Researcher: The target is large ribosomal subunit protein eL14, with this sequence: MSAMEVGRVCVKLKGREAGRRCVIVDIIDRNYVLVTGPEDLTGVRRRRVNMSHLEPLDEKIDIERNATDEEVKAALTA

The starting minibinder is: GEEVERELEELYGDEDSEEAREMARILRRLEGLSFEEAIEVAKEEFRRDRALYERGGGVIAYILARRFGREYWEEAKRRLAEVARQ

Co-folded model of the target and the binder:
């Protein structure tokens, strides 16, 4: 079972971006996280998202809190 | 300034709702304030609109921690929660 944490790769479950991959870059509160695809890689814009709208995957990347889109992209493509 | 607008884009995107408009107004009002000043302004806003506290208090605490440092996060949450007891 994969935790909702910084670096967790997820799939969006709802909205225009449903089915696309994104990465949790920060925890905002008990219901919301900040995610990015980033947009130029997966089509998911850097945005606040409700955790219940995400499916966590068994993949995690090594980034720090509030990693930039460039840092996330680098970690995903390394 | 530009930092607040970037925060608003991340938090609410182009959402056109009363909540988003009220939170944008509050976040702009907090720009440039010290931590103590920002806490007191936020408490004033949430006393005036308790329903907004229930949806936006966590966002304010998160932003204050981002602006002033992670060690402020629990303090911000604690201070803002005081409006729920009043």
């Amino acid at each position: 079972m994969s935790a909702m944490e910084v670096g967790r790769v997820c799939v969006k479950l709802k909205g225009r971006e449903a089915g696309r991959r994104c990465v949790i870059v920060d925890i905002i509160d008990r219901n919301y996280v900040l995610v990015t695809g980033p947009e130029d890689l997966t089509g998911v814009r850097r945005r606040r998202v409700n955790m219940s709208h995400l499916e966590p995957l068994d993949e995690k990347i090594d980034i720090e809190r509030n990693a930039t889109d460039e840092e996330v992209k680098a970690a995903l493509t390394a | 300034g530009e930092e607040v607008e970037r925060e608003l884009e991340e938090l609410y995107g182009d959402e056109d709702s009363e909540e988003a408009r009220e939170m944008a107004r509050i976040l702009r009002r907090l720009e440039g304030l010290s931590f103590e000043e920002a806490i007191e302004v936020a408490k004033e806003e949430f006393r005036r609109d308790r329903a907004l506290y229930e949806r936006g208090g966590g966002v304010i605490a998160y932003i204050l921690a981002r602006r002033f440092g992670r060690e402020y996060w629990e303090e911000a949450k604690r201070r803002l929660a005081e409006v729920a007891r009043q």

Modeller: Every structure and binding effect here is inferred by computation rather than observed.

Researcher: Round one is E9D+R70Y. Binder E9, in helix 1, forms salt bridges with target R45 and R47, and binder R70, in helix 5, lies against target R65. What is the net effect on binding?

Modeller: A predicted gain, so this becomes the working design. D9 keeps only the R47 bridge. Y70 still rests on R65 and adds a hydrogen bond to target D26. Removing the repulsion between two arginines plausibly helps, though the edits come together.

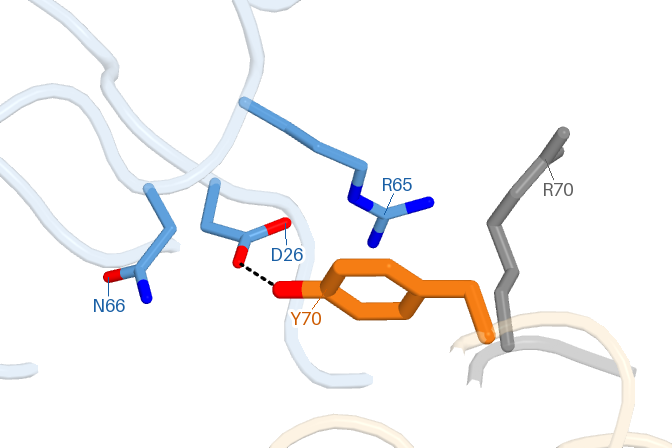
R70Y near target D26, R65 and N66, with the old side chain gray, the new one orange and target residues blue. These views use one predicted model apiece and draw its polar contacts as dashes; some don't hold up in repeat predictions, and the text doesn't count them.

Researcher: Next is D9P+L11F+Y12T, all in helix 1. D9 pairs with target R47, L11's backbone hydrogen-bonds to target R48, and Y12 grazes R48. Would this variant beat the working design?

Modeller: Probably not; it is predicted to fall far short, with no reliable bound arrangement. Proline removes a charge and may distort the helix, but any of the three edits could be responsible.

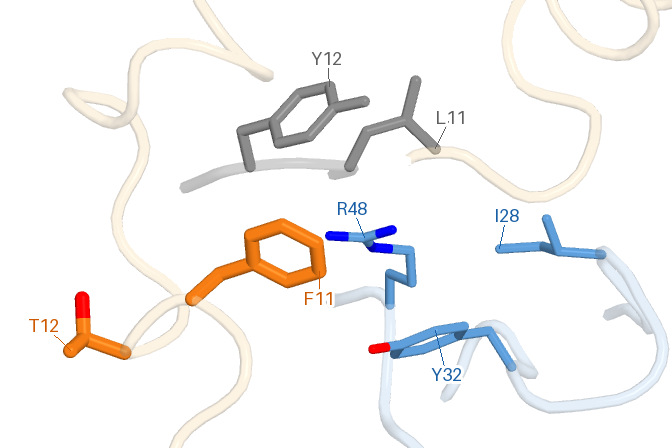
L11F+Y12T overlaid on the earlier pose, with target I28, Y32 and R48.

Researcher: Consider E10Y+G13E. Binder E10 packs against target L34 and R46, forms a salt bridge with R46, and shares a backbone hydrogen bond with R48. G13, in the following loop, brushes target R47. Would these edits disrupt binding?

Modeller: Yes, severely in the prediction, which cannot place the binder with confidence. Tyrosine cannot form the salt bridge, and the loop may need glycine's flexibility.

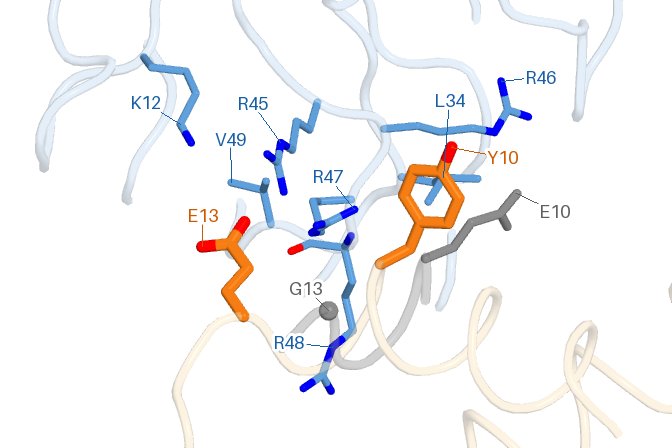
E10Y+G13E overlaid on the earlier pose, with target L34 and R45 through R48.

Researcher: Loop residue E15 just reaches target R48, while Y70 bonds to target D26 and rests on R65. Should E15Q+Y70Q be kept for affinity maturation?

Modeller: No; it is predicted to weaken binding. Q15 still only skims R48, and Q70 hydrogen-bonds to R65 instead of D26. Binder D14 gains packing on target R47, but E10 loses target L34 and binder R66 loses target N66. Glutamine may be a poor substitute for a ring that spans two target residues.

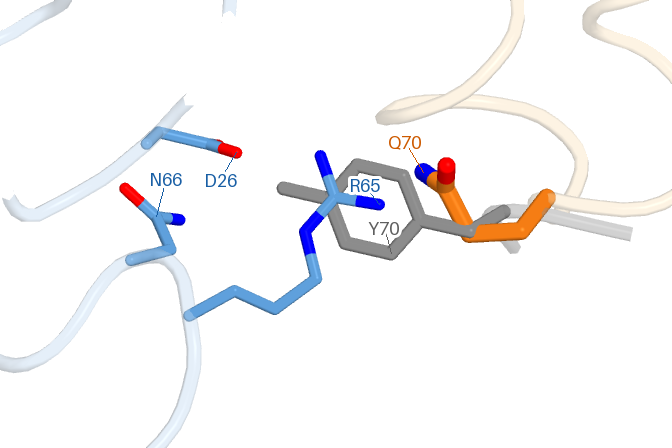
Y70Q beside target D26, R65 and N66.

Researcher: E10Q+L11I changes the salt-bridge partner of target R46 and a backbone partner of R48. What is the net effect?

Modeller: A large predicted loss, with no dependable binding mode. Glutamine has glutamate's shape without its charge, which suggests the charge matters. Isoleucine, branched close to the backbone, could also disturb the helix.

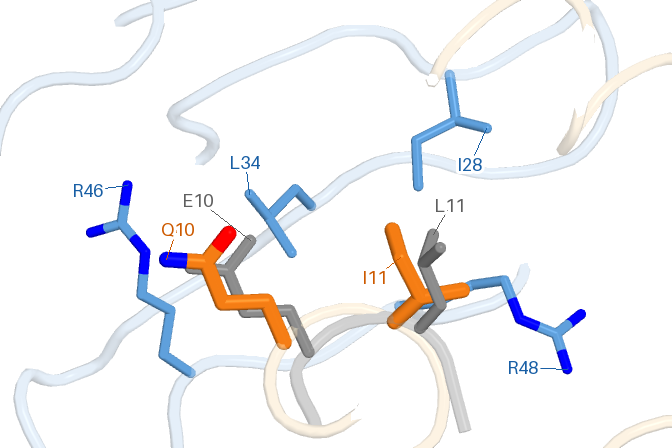
E10Q+L11I with target I28, L34, R46 and R48.

Researcher: E10D+D14N edits the same partner of R46, plus a loop residue that lightly touches target R45. If built, would it bind better than the working design?

Modeller: Probably not; it is expected to be much worse, and its placement is uncertain. Aspartate keeps the charge but is one carbon shorter, so reach may matter too. Neutralizing D14 near an arginine is another possible cause.

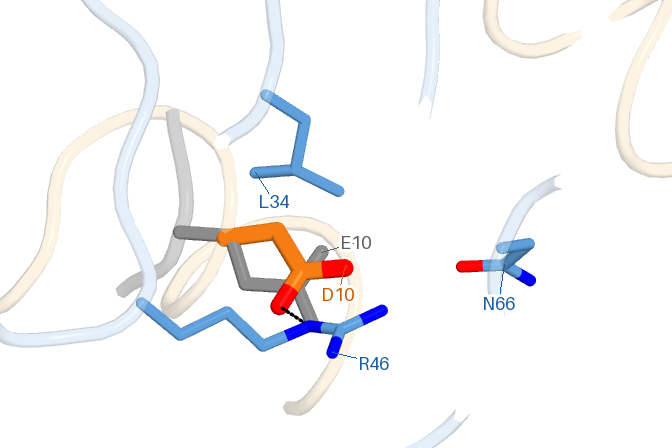
E10D with target L34, R46 and N66.

Researcher: Now G13L+D14P+Y62Q. The loop residues skim target R47 and R45. Y62, in helix 4, hydrogen-bonds to target D26 and packs against D26 and I28. Would binding be disrupted?

Modeller: Yes, heavily; no convincing complex is predicted. Glutamine lacks tyrosine's broad packing face, and the other two edits probably restrict the loop.

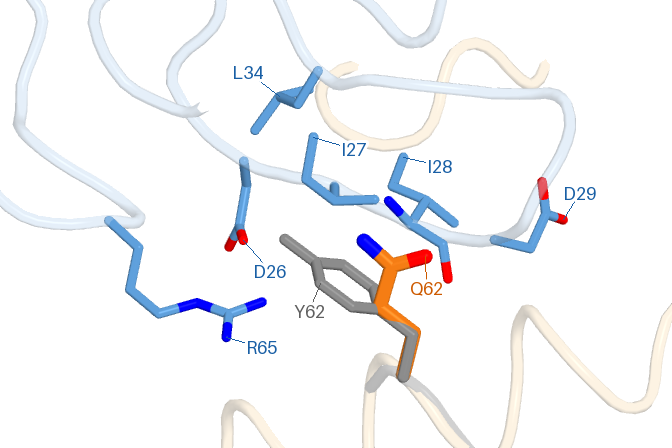
Y62Q overlaid on the earlier pose, with target D26, I27, I28 and L34.

Researcher: D9W+Y62L replaces the acid paired with target R47 and the tyrosine on target D26 and I28. Should it go forward?

Modeller: No; predicted binding drops sharply, and the binder finds no clear position. Tryptophan cannot make the salt bridge, and leucine, though suited to I28, cannot hydrogen-bond to D26. Either loss might explain it.

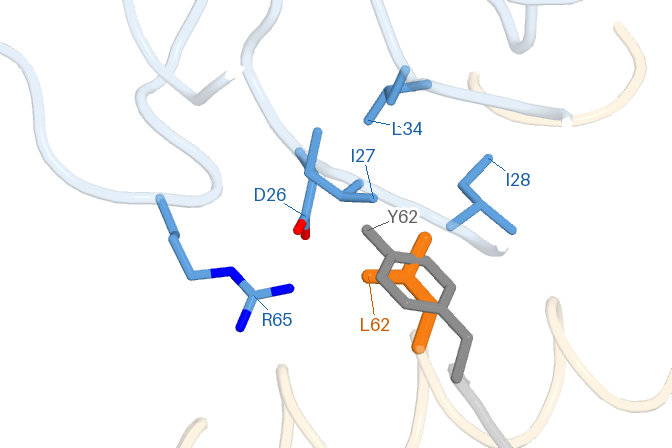
Y62L with target D26, I27, I28 and L34.

Researcher: D9E+E10Y+Y62F alters the binder's partners for target R47, R46 and D26, respectively. What is the net effect?

Modeller: A large computed loss, without a trustworthy docked structure. E9 retains the charge, so suspicion falls on the missing acid at 10 and the missing hydroxyl at 62.

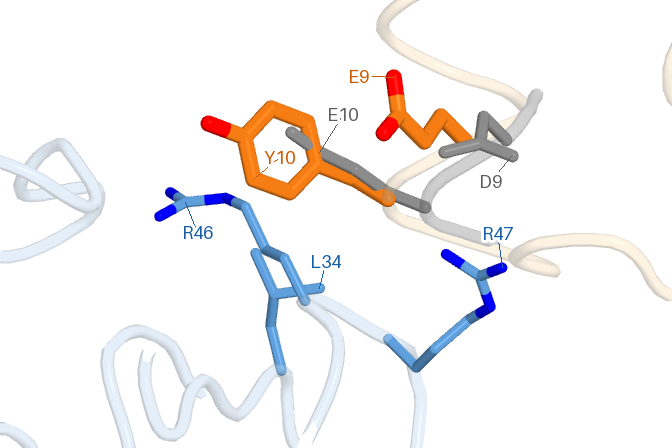
E10Y+D9E overlaid on the earlier pose, with target L34, R46 and R47.

Researcher: Take D9E+V59M+W73Q. D9 pairs with target R47. V59, in helix 4, scarcely reaches target R48, and W73, in helix 5, grazes target I27, I28 and R65. Would this outperform the working design?

Modeller: Most likely, yes, by the prediction, and it becomes the working design. E9 keeps the R47 bridge and adds packing there, M59 packs against R48, and Q73 hydrogen-bonds to R65 and the backbone of I28. Y70 also settles against D26, while binder R66 loses its packing on target N66. Longer chains and a polar amide seem to turn loose contacts into close ones, though no single edit can be credited.

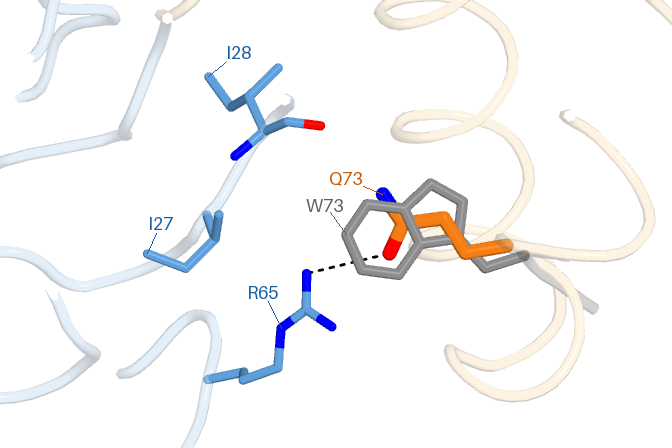
W73Q with target I27, I28 and R65.

Researcher: Both tyrosines in Y62R+Y70R hydrogen-bond to target D26 and pack against it. Y62 also covers target I27 and I28, and Y70 covers R65. Would these edits disrupt binding?

Modeller: Yes, badly in the model, which yields no credible complex. Arginine could in principle pair with D26, but both rings are gone and positive charge returns beside R65, probably repelling it.

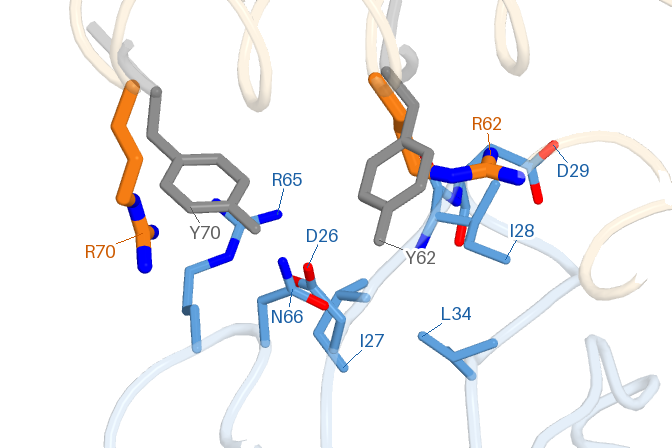
Y62R+Y70R overlaid on the earlier pose, with target D26, I27, I28 and R65.

Researcher: G13K+D14I changes the loop residues that brush target R47 and R45. Is it worth keeping for affinity maturation?

Modeller: No; it is expected to undermine binding greatly, leaving the binder's position unresolved. Such light contacts do not explain that. The loop's shape may change, and adding a base while removing an acid suits this arginine-rich patch poorly.

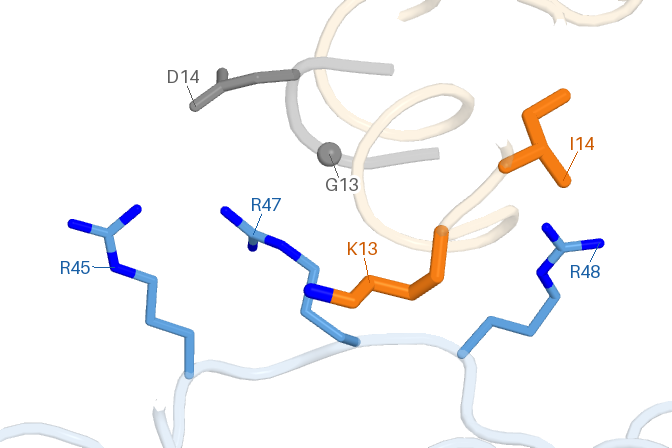
G13K+D14I overlaid on the earlier pose, with target R45, R47 and R48.

Researcher: In E10L+L11N, E10 gives way where it meets target L34, R46 and R48, as does L11, whose backbone bonds to R48. What is the net effect?

Modeller: A large predicted loss, with no reliable fit. Leucine might pack on L34 but offers R46 no charge, and asparagine is less favorable in a helix than the leucine it replaces.

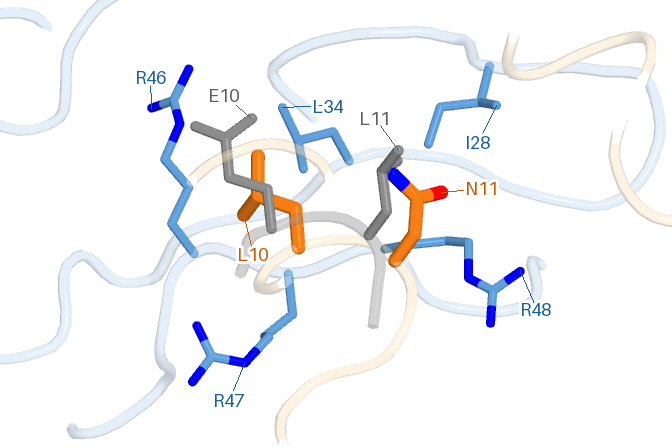
E10L+L11N overlaid on the earlier pose, with target L34, R46 and R48.

Researcher: E10R+R66S changes the acid bridging to target R46 and a helix 4 arginine that skims target D26, L34 and N66. Would that beat the working design?

Modeller: Probably not; it is computed to be far worse, with no well-defined complex. Arginine at 10 would face another positive charge in R46. Serine's share of the loss is unknown.

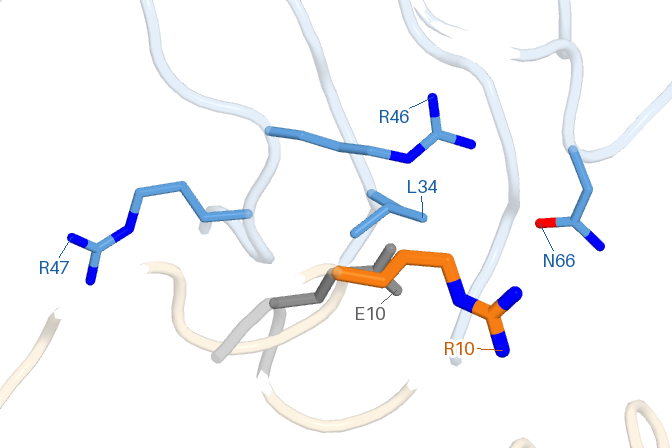
E10R with target L34, R46, R47 and N66.

Researcher: Then L8I+G56L, in helices 1 and 4. Neither old residue makes steady contact with the target. Would binding be disrupted?

Modeller: No, predicted binding improves, and this is the new working design. Neither new residue contacts the target steadily, and Q73 loses its bond to target R65, so the contacts do not explain the gain. Replacing glycine with leucine may steady helix 4.

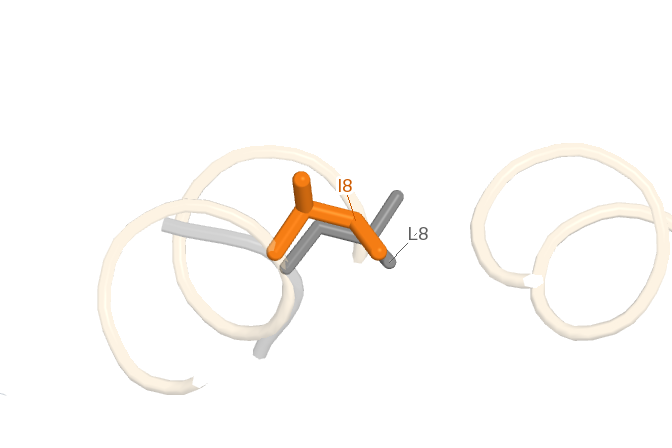
L8I, with no target residue close enough to be drawn.

Researcher: M59 packs against target R48, and binder R66 lightly touches target D26, L34 and N66. Should M59Q+R66S go forward?

Modeller: No; predicted binding is much poorer, and the binder has no settled placement. Polar glutamine may pack less well along R48 than methionine. However, R66S also appears in round fourteen, so it could contribute to both losses.

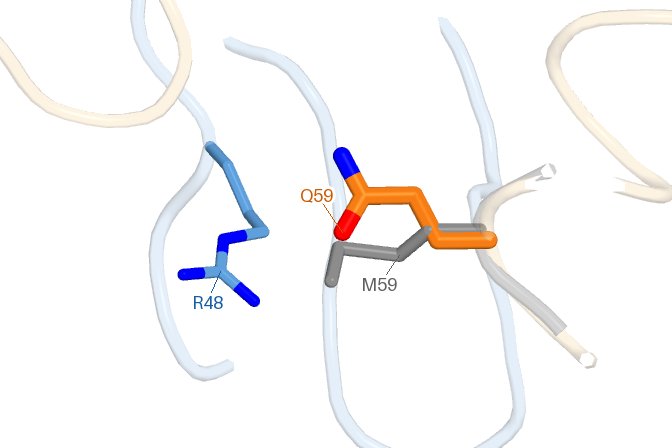
M59Q overlaid on the earlier pose, with target R48.

Researcher: In Y12F+Y72R, Y12 grazes target R48, and Y72, in helix 5, has no lasting target contact. What is the net effect?

Modeller: A predicted gain, so both edits are kept. F12 still only grazes R48, and R72 has no lasting contact either. The cause is unclear and may lie within the binder's own fold.

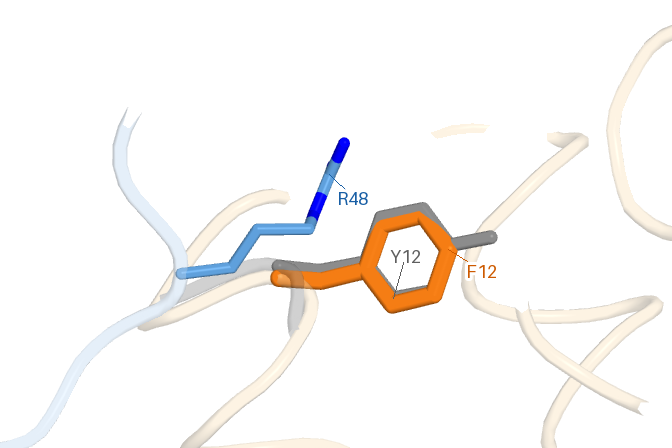
Y12F beside target R48.

Researcher: Which design is best overall?

Modeller: That last one, predicted to bind far better than the start, with a confidently modelled interface. It carries L8I+Y12F+G56L+V59M+R70Y+Y72R+W73Q, with position 9 back at glutamate.

Its sequence is: GEEVEREIEELFGDEDSEEAREMARILRRLEGLSFEEAIEVAKEEFRRDRALYERLGGMIAYILARRFGYERQEEAKRRLAEVARQ

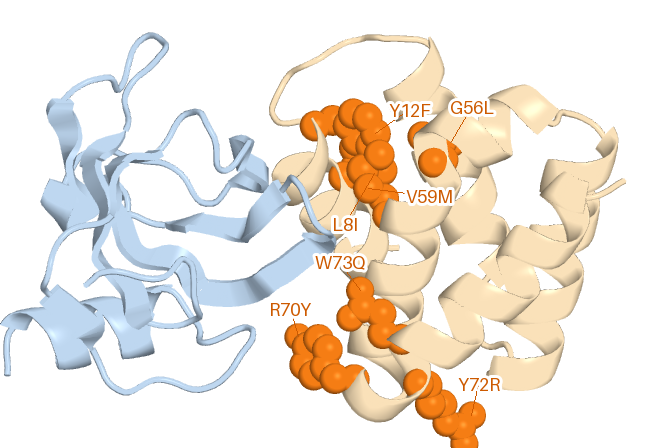
The final complex, with the target pale blue, the binder pale orange and side chains that differ from the start as orange spheres.

Researcher: What does this target want from a binder?

Modeller: The predictions favor acids and close packing at the target's R45 to R48 stretch. Binder E10 appears central, pairing with R46, packing on L34 and making a backbone bond to R48. Every variant replacing it fares far worse, though always alongside other edits. In the final model, binder D14 pairs with R45, while L11 and M59 supply hydrophobic packing against R48.

Around target D26, I27, I28 and R65, they favor tyrosines at binder positions 62 and 70, whose rings pack while their hydroxyls bond to D26. A polar Q73 reaches the backbone of I28, and binder R66 rests on target N66.

They argue against positive charge facing R46 or R65, against losing the acid at 9 or either tyrosine, and against replacing G13 or D14 in the loop. Edits with little or no target contact can also improve predicted binding. Because every round combines edits, these preferences for single positions remain inferences.